The target was NIF system FeS cluster assembly NifU N-terminal domain-containing protein, from the FCB group.

Target sequence: MWKYSSTLMDHFMNPRNSGQLPDPDGRSEVGSDQCGDAMTLDIQVDDRDRIVDIRFMTFGCAGAIAAASALTELARGRTLEEALTITNDQIIEYLGGMPEEKYHCSVMGHEALEGAIGDFRKKRERVRRHLEQVLENMPAQLKEDLGGEVPAVVNVHPSRVTLRSSAGDGDAAESLGRLLEGKVGRRVEVTLLR

Starting antibody Fv, numbered sequentially along its heavy (H:) and light (L:) chains: VH: QVQLQQSGPRLVRPSQTLSLTCAISGDSTSIKDYPWSWIRQSPSRGLEWLGRTFYDEFFFNYYAVSVKSRITVNPDTSRNQFTLQLNSVTPEDTALYYCARDSRSGGRGIAFGYWGQGTLVTVSS VL: QSALTQPASVSGSPGQSITISCTGTSSDVSGLSFVSWYQQHPDKAPKVLLYDVSKRPSGVSSRFSGSKSGNTASLTISGLQAEDQADYHCSSLASVGNLVFGGGTKLTVL

A model of the two together, with the target as the first chain:
Amino acid sequence: MWKYSSTLMDHFMNPRNSGQLPDPDGRSEVGSDQCGDAMTLDIQVDDRDRIVDIRFMTFGCAGAIAAASALTELARGRTLEEALTITNDQIIEYLGGMPEEKYHCSVMGHEALEGAIGDFRKKRERVRRHLEQVLENMPAQLKEDLGGEVPAVVNVHPSRVTLRSSAGDGDAAESLGRLLEGKVGRRVEVTLLR
Amino acid sequence: QVQLQQSGPRLVRPSQTLSLTCAISGDSTSIKDYPWSWIRQSPSRGLEWLGRTFYDEFFFNYYAVSVKSRITVNPDTSRNQFTLQLNSVTPEDTALYYCARDSRSGGRGIAFGYWGQGTLVTVSS
Amino acid sequence: QSALTQPASVSGSPGQSITISCTGTSSDVSGLSFVSWYQQHPDKAPKVLLYDVSKRPSGVSSRFSGSKSGNTASLTISGLQAEDQADYHCSSLASVGNLVFGGGTKLTVL
């Protein structure tokens, strides 16, 4: 008796988005000691908080592989907030149904996605705090160029930072970008808001 | 407890098919109950996972990319065994071949807790 | 060229602690998922020491411990004994349904 839909079988035999990202913005590892299923999920996030790449690894059963394949297809291109609204029922529906004994596979997939997004958000908060410290200790000449005030951090994105400065101009934004890159260890574009 | 007994020829000519059998016995374990793998070991490559068979309504296989075009793993429920077939062998396929039982599918770790005794297969003319 | 790099050999004296590293060197194993460690004595099949980075199967001595930091997993053997002289292998999940081993480390007990 055939338990699996043709869509589920396709996603099991030809999983989408399998693998790892070399430097993920967020990563989670989830598993269940009761069923023995486990997975790793990686996300890459753009400056508009969209998931632009998503990869999973598992050594699990057909349900686990298919559920992760479906989840990553549903999440790709979505914002973090949109991706968090993906339900277990949506994963099962996307696959054309799933045996009840495999429903935990869609739950594990959803938990992995929440974990990866949470990991990204924790990393982003650490970067924000570090940037605030660097800005407080900027060279005096650069602070004078900004009207004597330390710019406020408005938003932190993977490749750019938005700061607020009433006196800053394009030259100041470039100087701030060089300062932050030198201290943070990665390229940072600066956008100044008034 | 569970024992994995290997059998098969120890000498294979280049371009032929290497074929090994792993018979499972002890504690009433069925081939359907666990995933089963073939792993080989050579001085130049160390341990190398080759492929895996597991049961989930049907038997499914995963194969290492390096051998995917040449490998077949065949489960046999009536004899409670599984076989390795590796086609078009070259001297680089000379290795000590093991069968192994994986931990239950998808555990938080991949652990090969039970191994066969090993079969040294030489590929030469 | 294994995707997991281990030192070729390490040595220690009885009673010492030693550590063997396992480092992911390709995009397939970056971040090291579900690391396991195996001990292999000459002419014997490997024996699992640790799985899921640090978990010990029943019957494995607490002298064996494991950890992971970034792209490197570590096996630590405390209270080194003569019978610990063996080869040690790490493994990690590489992709869906795919597994890789490190190149192995020969431990010599002096």

All structures and outcomes were computed rather than measured, with each mutation judged by its predicted interface.

The first trial, L:G97N, was predicted to be beneficial. This CDR-L3 position kept its backbone hydrogen bond with target T58, while the new side chain packed against target F59 and hydrogen-bonded to the backbone of G60. These additions probably outweighed the loss of packing between neighbouring L:V96 and target T58. The mutant became the running best.

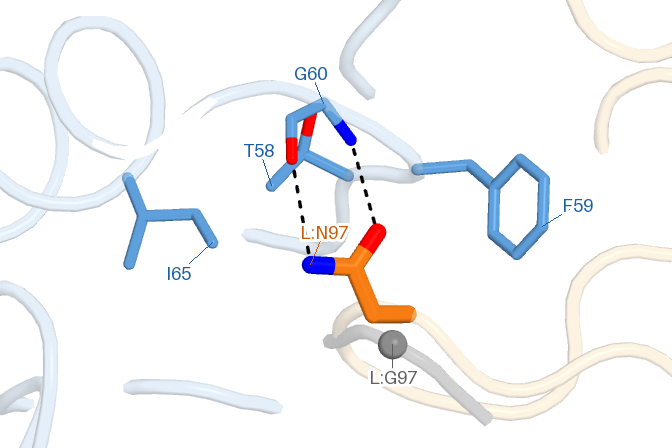
L:G97N is shown with the old residue in gray, the new side chain in orange and target T58, F59, G60 and I65 in blue. Here and below, any dashes link polar atoms that lie close in one sampled model; the text counts only contacts that most of the models share.

H:G107H+L:V96G ranked lower than the running best and was dropped. In CDR-H3, the backbone of H:107 changed its hydrogen-bond partner from target S32 to G36. In CDR-L3, valine had rested against target F56 and I65, whereas glycine only grazed S18, and L:N97 lost its hydrogen bonds to T58 and G60. Removing a hydrophobic side chain may have loosened that loop, but the trial did not separate the two mutations.

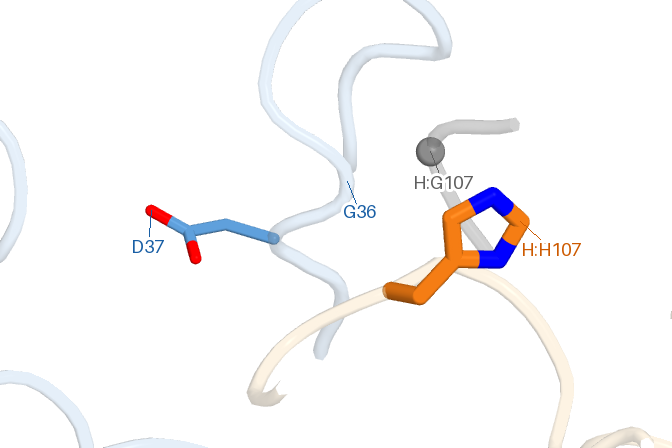
H:G107H is shown near target G36 and D37, with the earlier binder laid onto the new pose.

With L:L93E, predicted affinity fell sharply. This CDR-L3 leucine had packed against target M57, T58 and F59, and the mutant could not be placed reliably on the target. A likely reason was the cost of stripping water from a carboxylate to set it against a largely nonpolar surface.

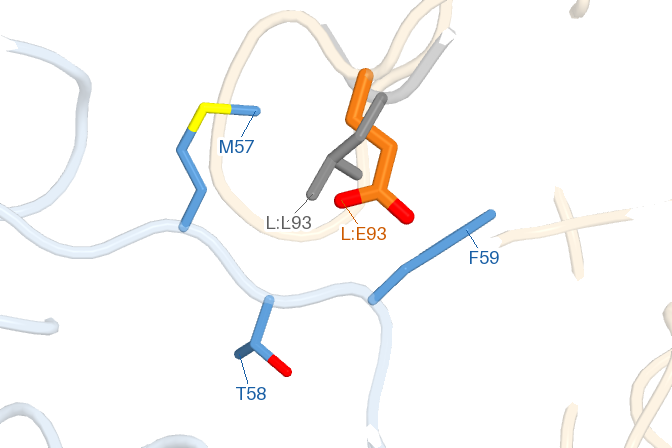
L:L93E is shown with target M57, T58 and F59.

H:S103L also scored far below the running best. The serine, in CDR-H3, had made no consistent contact with the target, and the mutant's binding geometry was uncertain. The contacts did not explain the loss, although a bulkier residue might have disturbed the loop's shape.

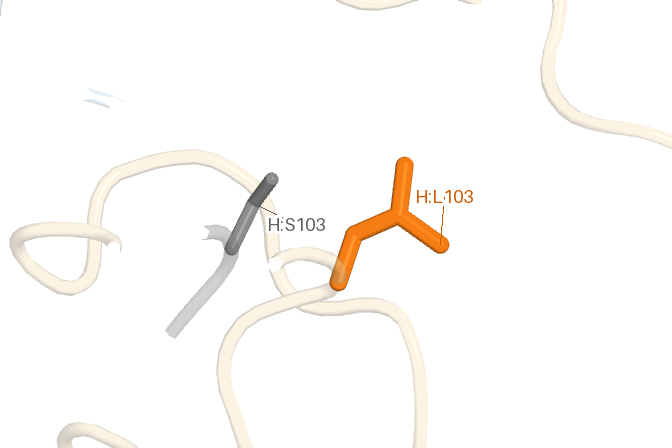
H:S103L is shown with no target residue close enough to be drawn.

L:V96N was predicted to be deleterious. Valine had lain against target F56 and I65, and no dependable arrangement emerged for the asparagine mutant. Asparagine is similar in size but polar, so the result suggested that this site favored a hydrophobic side chain, consistent with the earlier trial containing L:V96G.

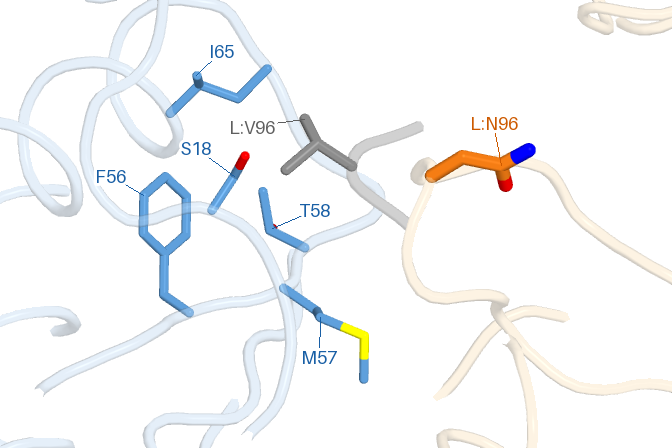
L:V96N is laid onto the earlier design's pose beside target S18, F56, M57, T58 and I65.

Predicted affinity fell with L:F34L. The CDR-L1 phenylalanine had spanned target E29, A38 and M39, of which leucine reached only A38. H:R108 gained packing on A38 as well, but in this background that apparently did not make up for the broad face of the ring. Phenylalanine was retained.

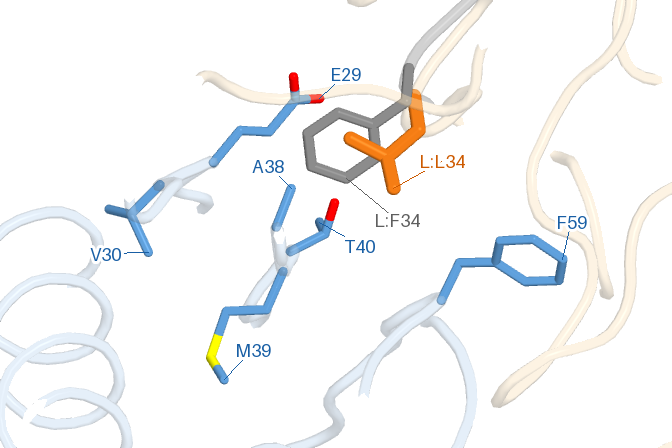
L:F34L is shown with target E29, V30, A38, M39, T40 and F59.

H:F54Q ranked higher and joined L:G97N in the running best. In CDR-H2, phenylalanine had packed against target C61, which glutamine hardly reached. The gains came nearby: H:R52 formed hydrogen bonds to the backbone of target F59 and G60, and framework H:Y62 packed against C61, although L:N97 lost its contacts with F59 and G60. Removing the ring may have let its heavy-chain neighbours settle closer to the target loop.

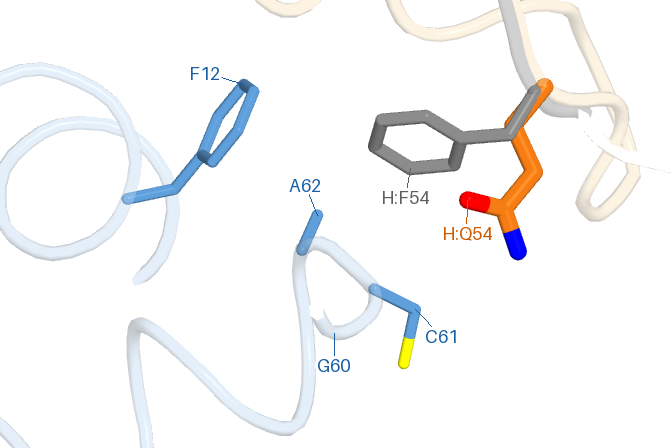
H:F54Q is shown with target F12, G60, C61 and A62.

L:S30G+L:F34R was predicted to be strongly deleterious. Glycine lost the serine's hydrogen bond to the backbone of target P22, and arginine exchanged the ring's packing on A38 and M39 for a glancing contact with E29. L:L32 gained packing on target E29 and T40, but H:W49, H:R52 and H:Y62 lost contacts at F59 or C61. The two CDR-L1 mutations together seemed to shift the wider interface, and the nearby glutamate offered arginine no salt bridge.

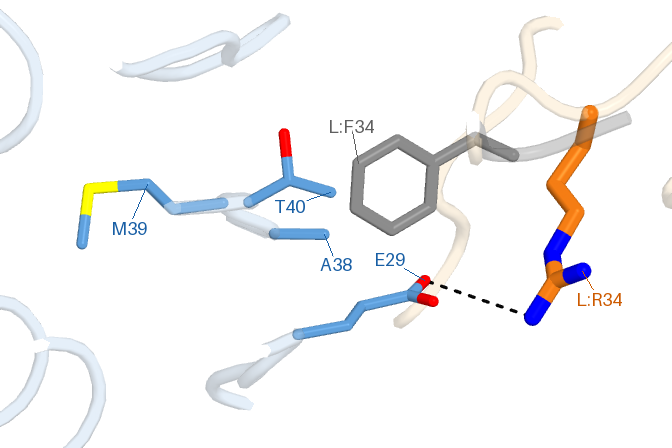
L:F34R is shown with target E29, A38, M39 and T40.

H:F60M+L:G31Q scored above the running best, and both mutations were carried forward. In CDR-H2, methionine kept the packing on target Y4 and F12 but gave up M9 and A62. In CDR-L1, glutamine preserved the backbone hydrogen bond to target Q20 and added packing on R27, which also gained a hydrogen bond with L:S33. Elsewhere, H:E57 came against target E101, while H:R52 lost its bond to F59 and L:V96 its contact with S18. Engagement of R27 was a plausible source of the gain, though neither mutation was tested alone.

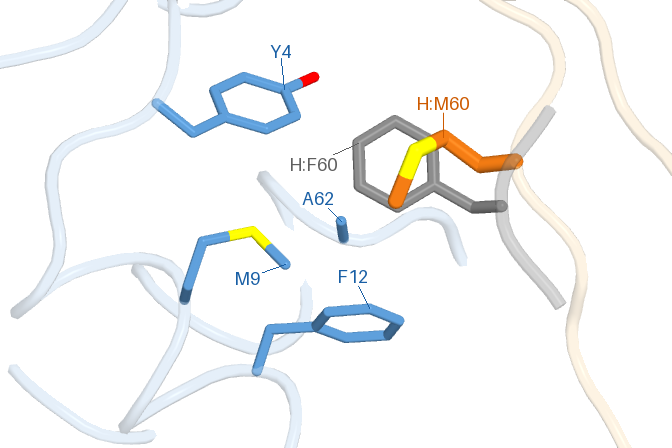
H:F60M is shown with target Y4, M9, F12 and A62.

H:G109N+L:F34L was predicted to be neutral and was not kept. H:109, in CDR-H3, lost its marginal contact with target G36. Leucine at L:34 only brushed target A38, where phenylalanine had covered E29, A38, M39 and T40. New hydrogen bonds from H:R52, L:S30 and L:S95 to the target backbone may have offset this and other losses. L:F34L alone had ranked lower, so its tolerance here could have reflected either the accompanying mutation or the changed background.

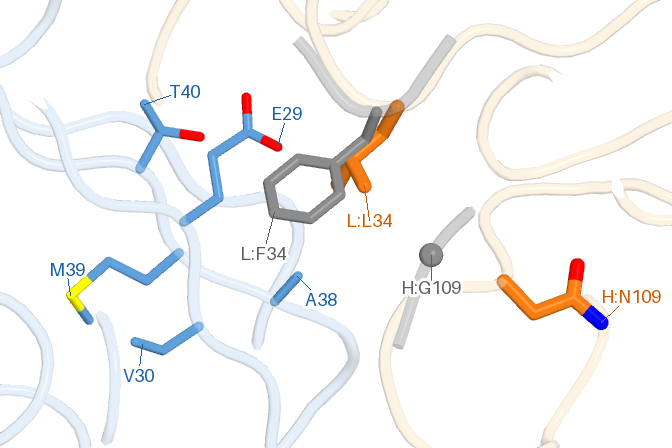
H:G109N+L:F34L is shown with target E29, V30, A38, M39 and T40.

H:E57D left predicted affinity about the same, and glutamate stayed. The shorter CDR-H2 side chain lost a salt bridge to target K3 and packing on E101, while remaining near the like charge of E101. The salt bridge therefore seemed to contribute little, as is common for ion pairs exposed to water.

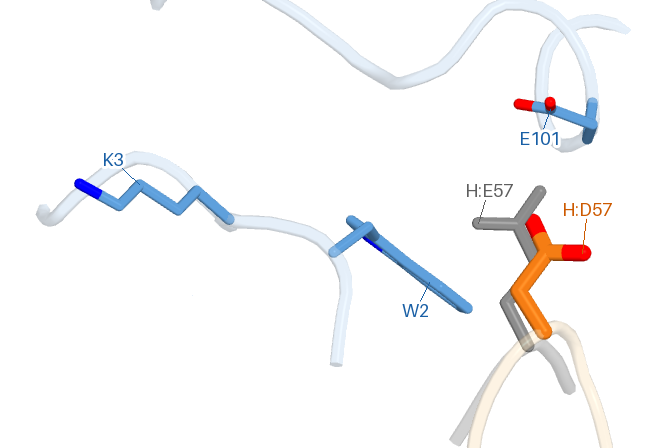
H:E57D is shown with target W2, K3 and E101.

L:S27H ranked level with the running best and was set aside. Serine and histidine alike only skimmed target Q20, suggesting that this CDR-L1 position lay at the fringe of the interface. H:R52, L:S30 and L:S95 gained hydrogen bonds to the target backbone and H:D56 lost packing on K102, with no evident net effect.

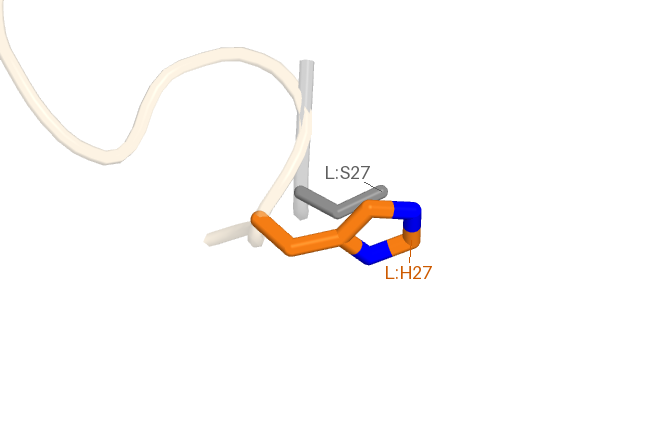
L:S27H is shown with no target residue near enough to be drawn.

Predicted affinity fell steeply with L:L93I+L:N97I. Isoleucine at L:93 kept target M57 and F59 but lost T58, while L:97 retained its backbone hydrogen bond to T58. Farther away, H:R108 gave up its salt bridge and packing with target E29 and lay against V30 instead. Two β-branched residues may have strained CDR-L3 and shifted the binder, but the modest local changes did not fully explain the drop or single out either mutation.

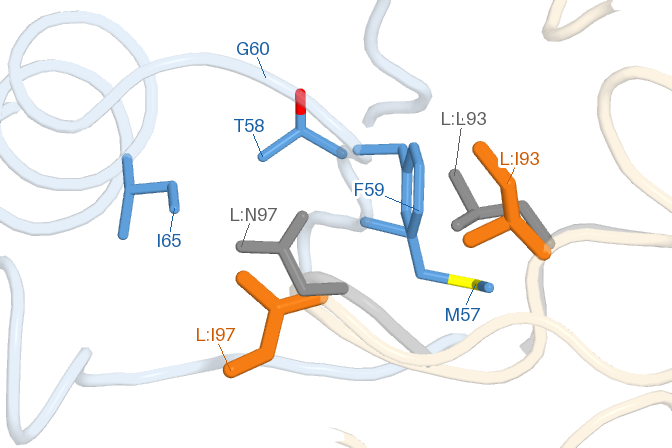
L:L93I+L:N97I is shown with target M57, T58, F59, G60 and I65.

H:G107R was predicted to be neutral and was not adopted. Like glycine, arginine made only slight contact with target D33 and G36, and it formed no salt bridge with the aspartate. Placing a complementary charge nearby was apparently not enough to anchor this part of CDR-H3.

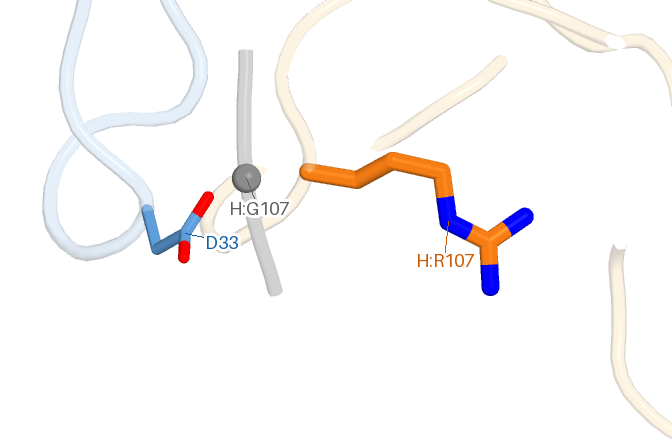
H:G107R is shown with target D33.

H:R52V scored below the running best. The CDR-H2 arginine had hydrogen-bonded to the backbone of target G60, whereas valine made no lasting contact. Packing of H:D56, H:E57 and H:M60 on target K102, E101 and Y4, respectively, also disappeared. Valine lacks arginine's reach and side-chain donors, which probably helped hold the loop against the target.

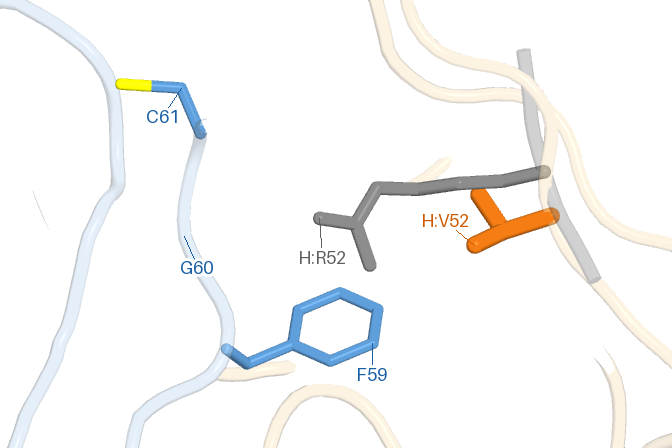
H:R52V is shown with target F59, G60 and C61.

With L:V29T, predicted affinity was essentially unchanged, and the running best stood. Both residues made only faint contact with target Q20, and threonine's similar shape probably preserved CDR-L1. Contacts regained by H:R52, H:M60 and L:V96 with target F59, M9 and S18 brought no clear advantage.

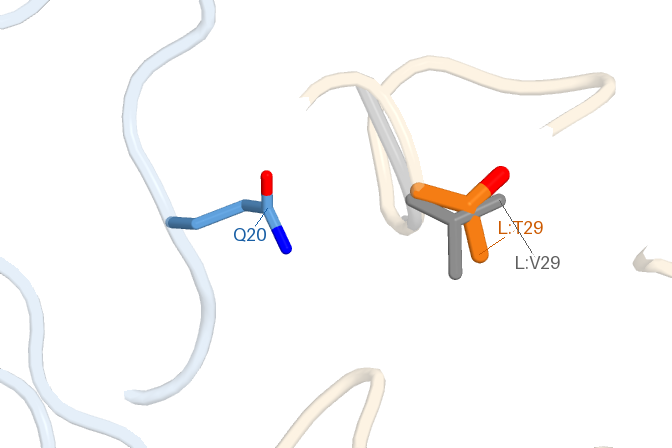
L:V29T is shown with target Q20.

The best design overall was H:F54Q+H:F60M+L:G31Q+L:G97N. It ranked far higher than the starting antibody, and its interface was predicted with moderate confidence.

Final sequence: VH: QVQLQQSGPRLVRPSQTLSLTCAISGDSTSIKDYPWSWIRQSPSRGLEWLGRTQYDEFFMNYYAVSVKSRITVNPDTSRNQFTLQLNSVTPEDTALYYCARDSRSGGRGIAFGYWGQGTLVTVSS VL: QSALTQPASVSGSPGQSITISCTGTSSDVSQLSFVSWYQQHPDKAPKVLLYDVSKRPSGVSSRFSGSKSGNTASLTISGLQAEDQADYHCSSLASVNNLVFGGGTKLTVL

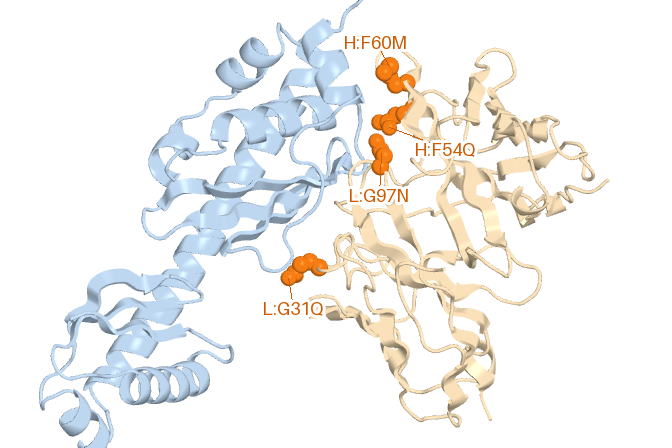
The whole final complex is shown with the target in pale blue, the binder in pale orange and the side chains that differ from the start as orange spheres.

Taken together, the predictions favored hydrophobic packing combined with backbone hydrogen bonds along the target segment from F56 to I65. Target F59 was surrounded by H:W49, H:I110, H:F112, L:L93 and L:L99, while L:V96 covered F56 and I65, and H:Y62 covered F12, C61, A62 and I65. Leucine at L:93 and valine at L:96 outranked their charged or polar replacements. A long hydrogen-bond donor was preferred at H:52, asparagine over glycine at L:97, and glutamine over phenylalanine at H:54. On the target's neighbouring strands, an aromatic ring at L:34 was the safest choice, with H:R108 paired to E29. Glutamine at L:31, against target R27, and methionine at H:60, against Y4 and F12, were favored as a pair.

The predictions argued against adding charge or polarity to the hydrophobic CDR-L3 contacts, placing isoleucine at both L:93 and L:97, combining glycine at L:30 with arginine at L:34, shortening H:R52 to valine, or enlarging H:S103 to leucine. The single mutations tried at H:57, H:107, L:27 and L:29 were tolerated but offered no predicted gain.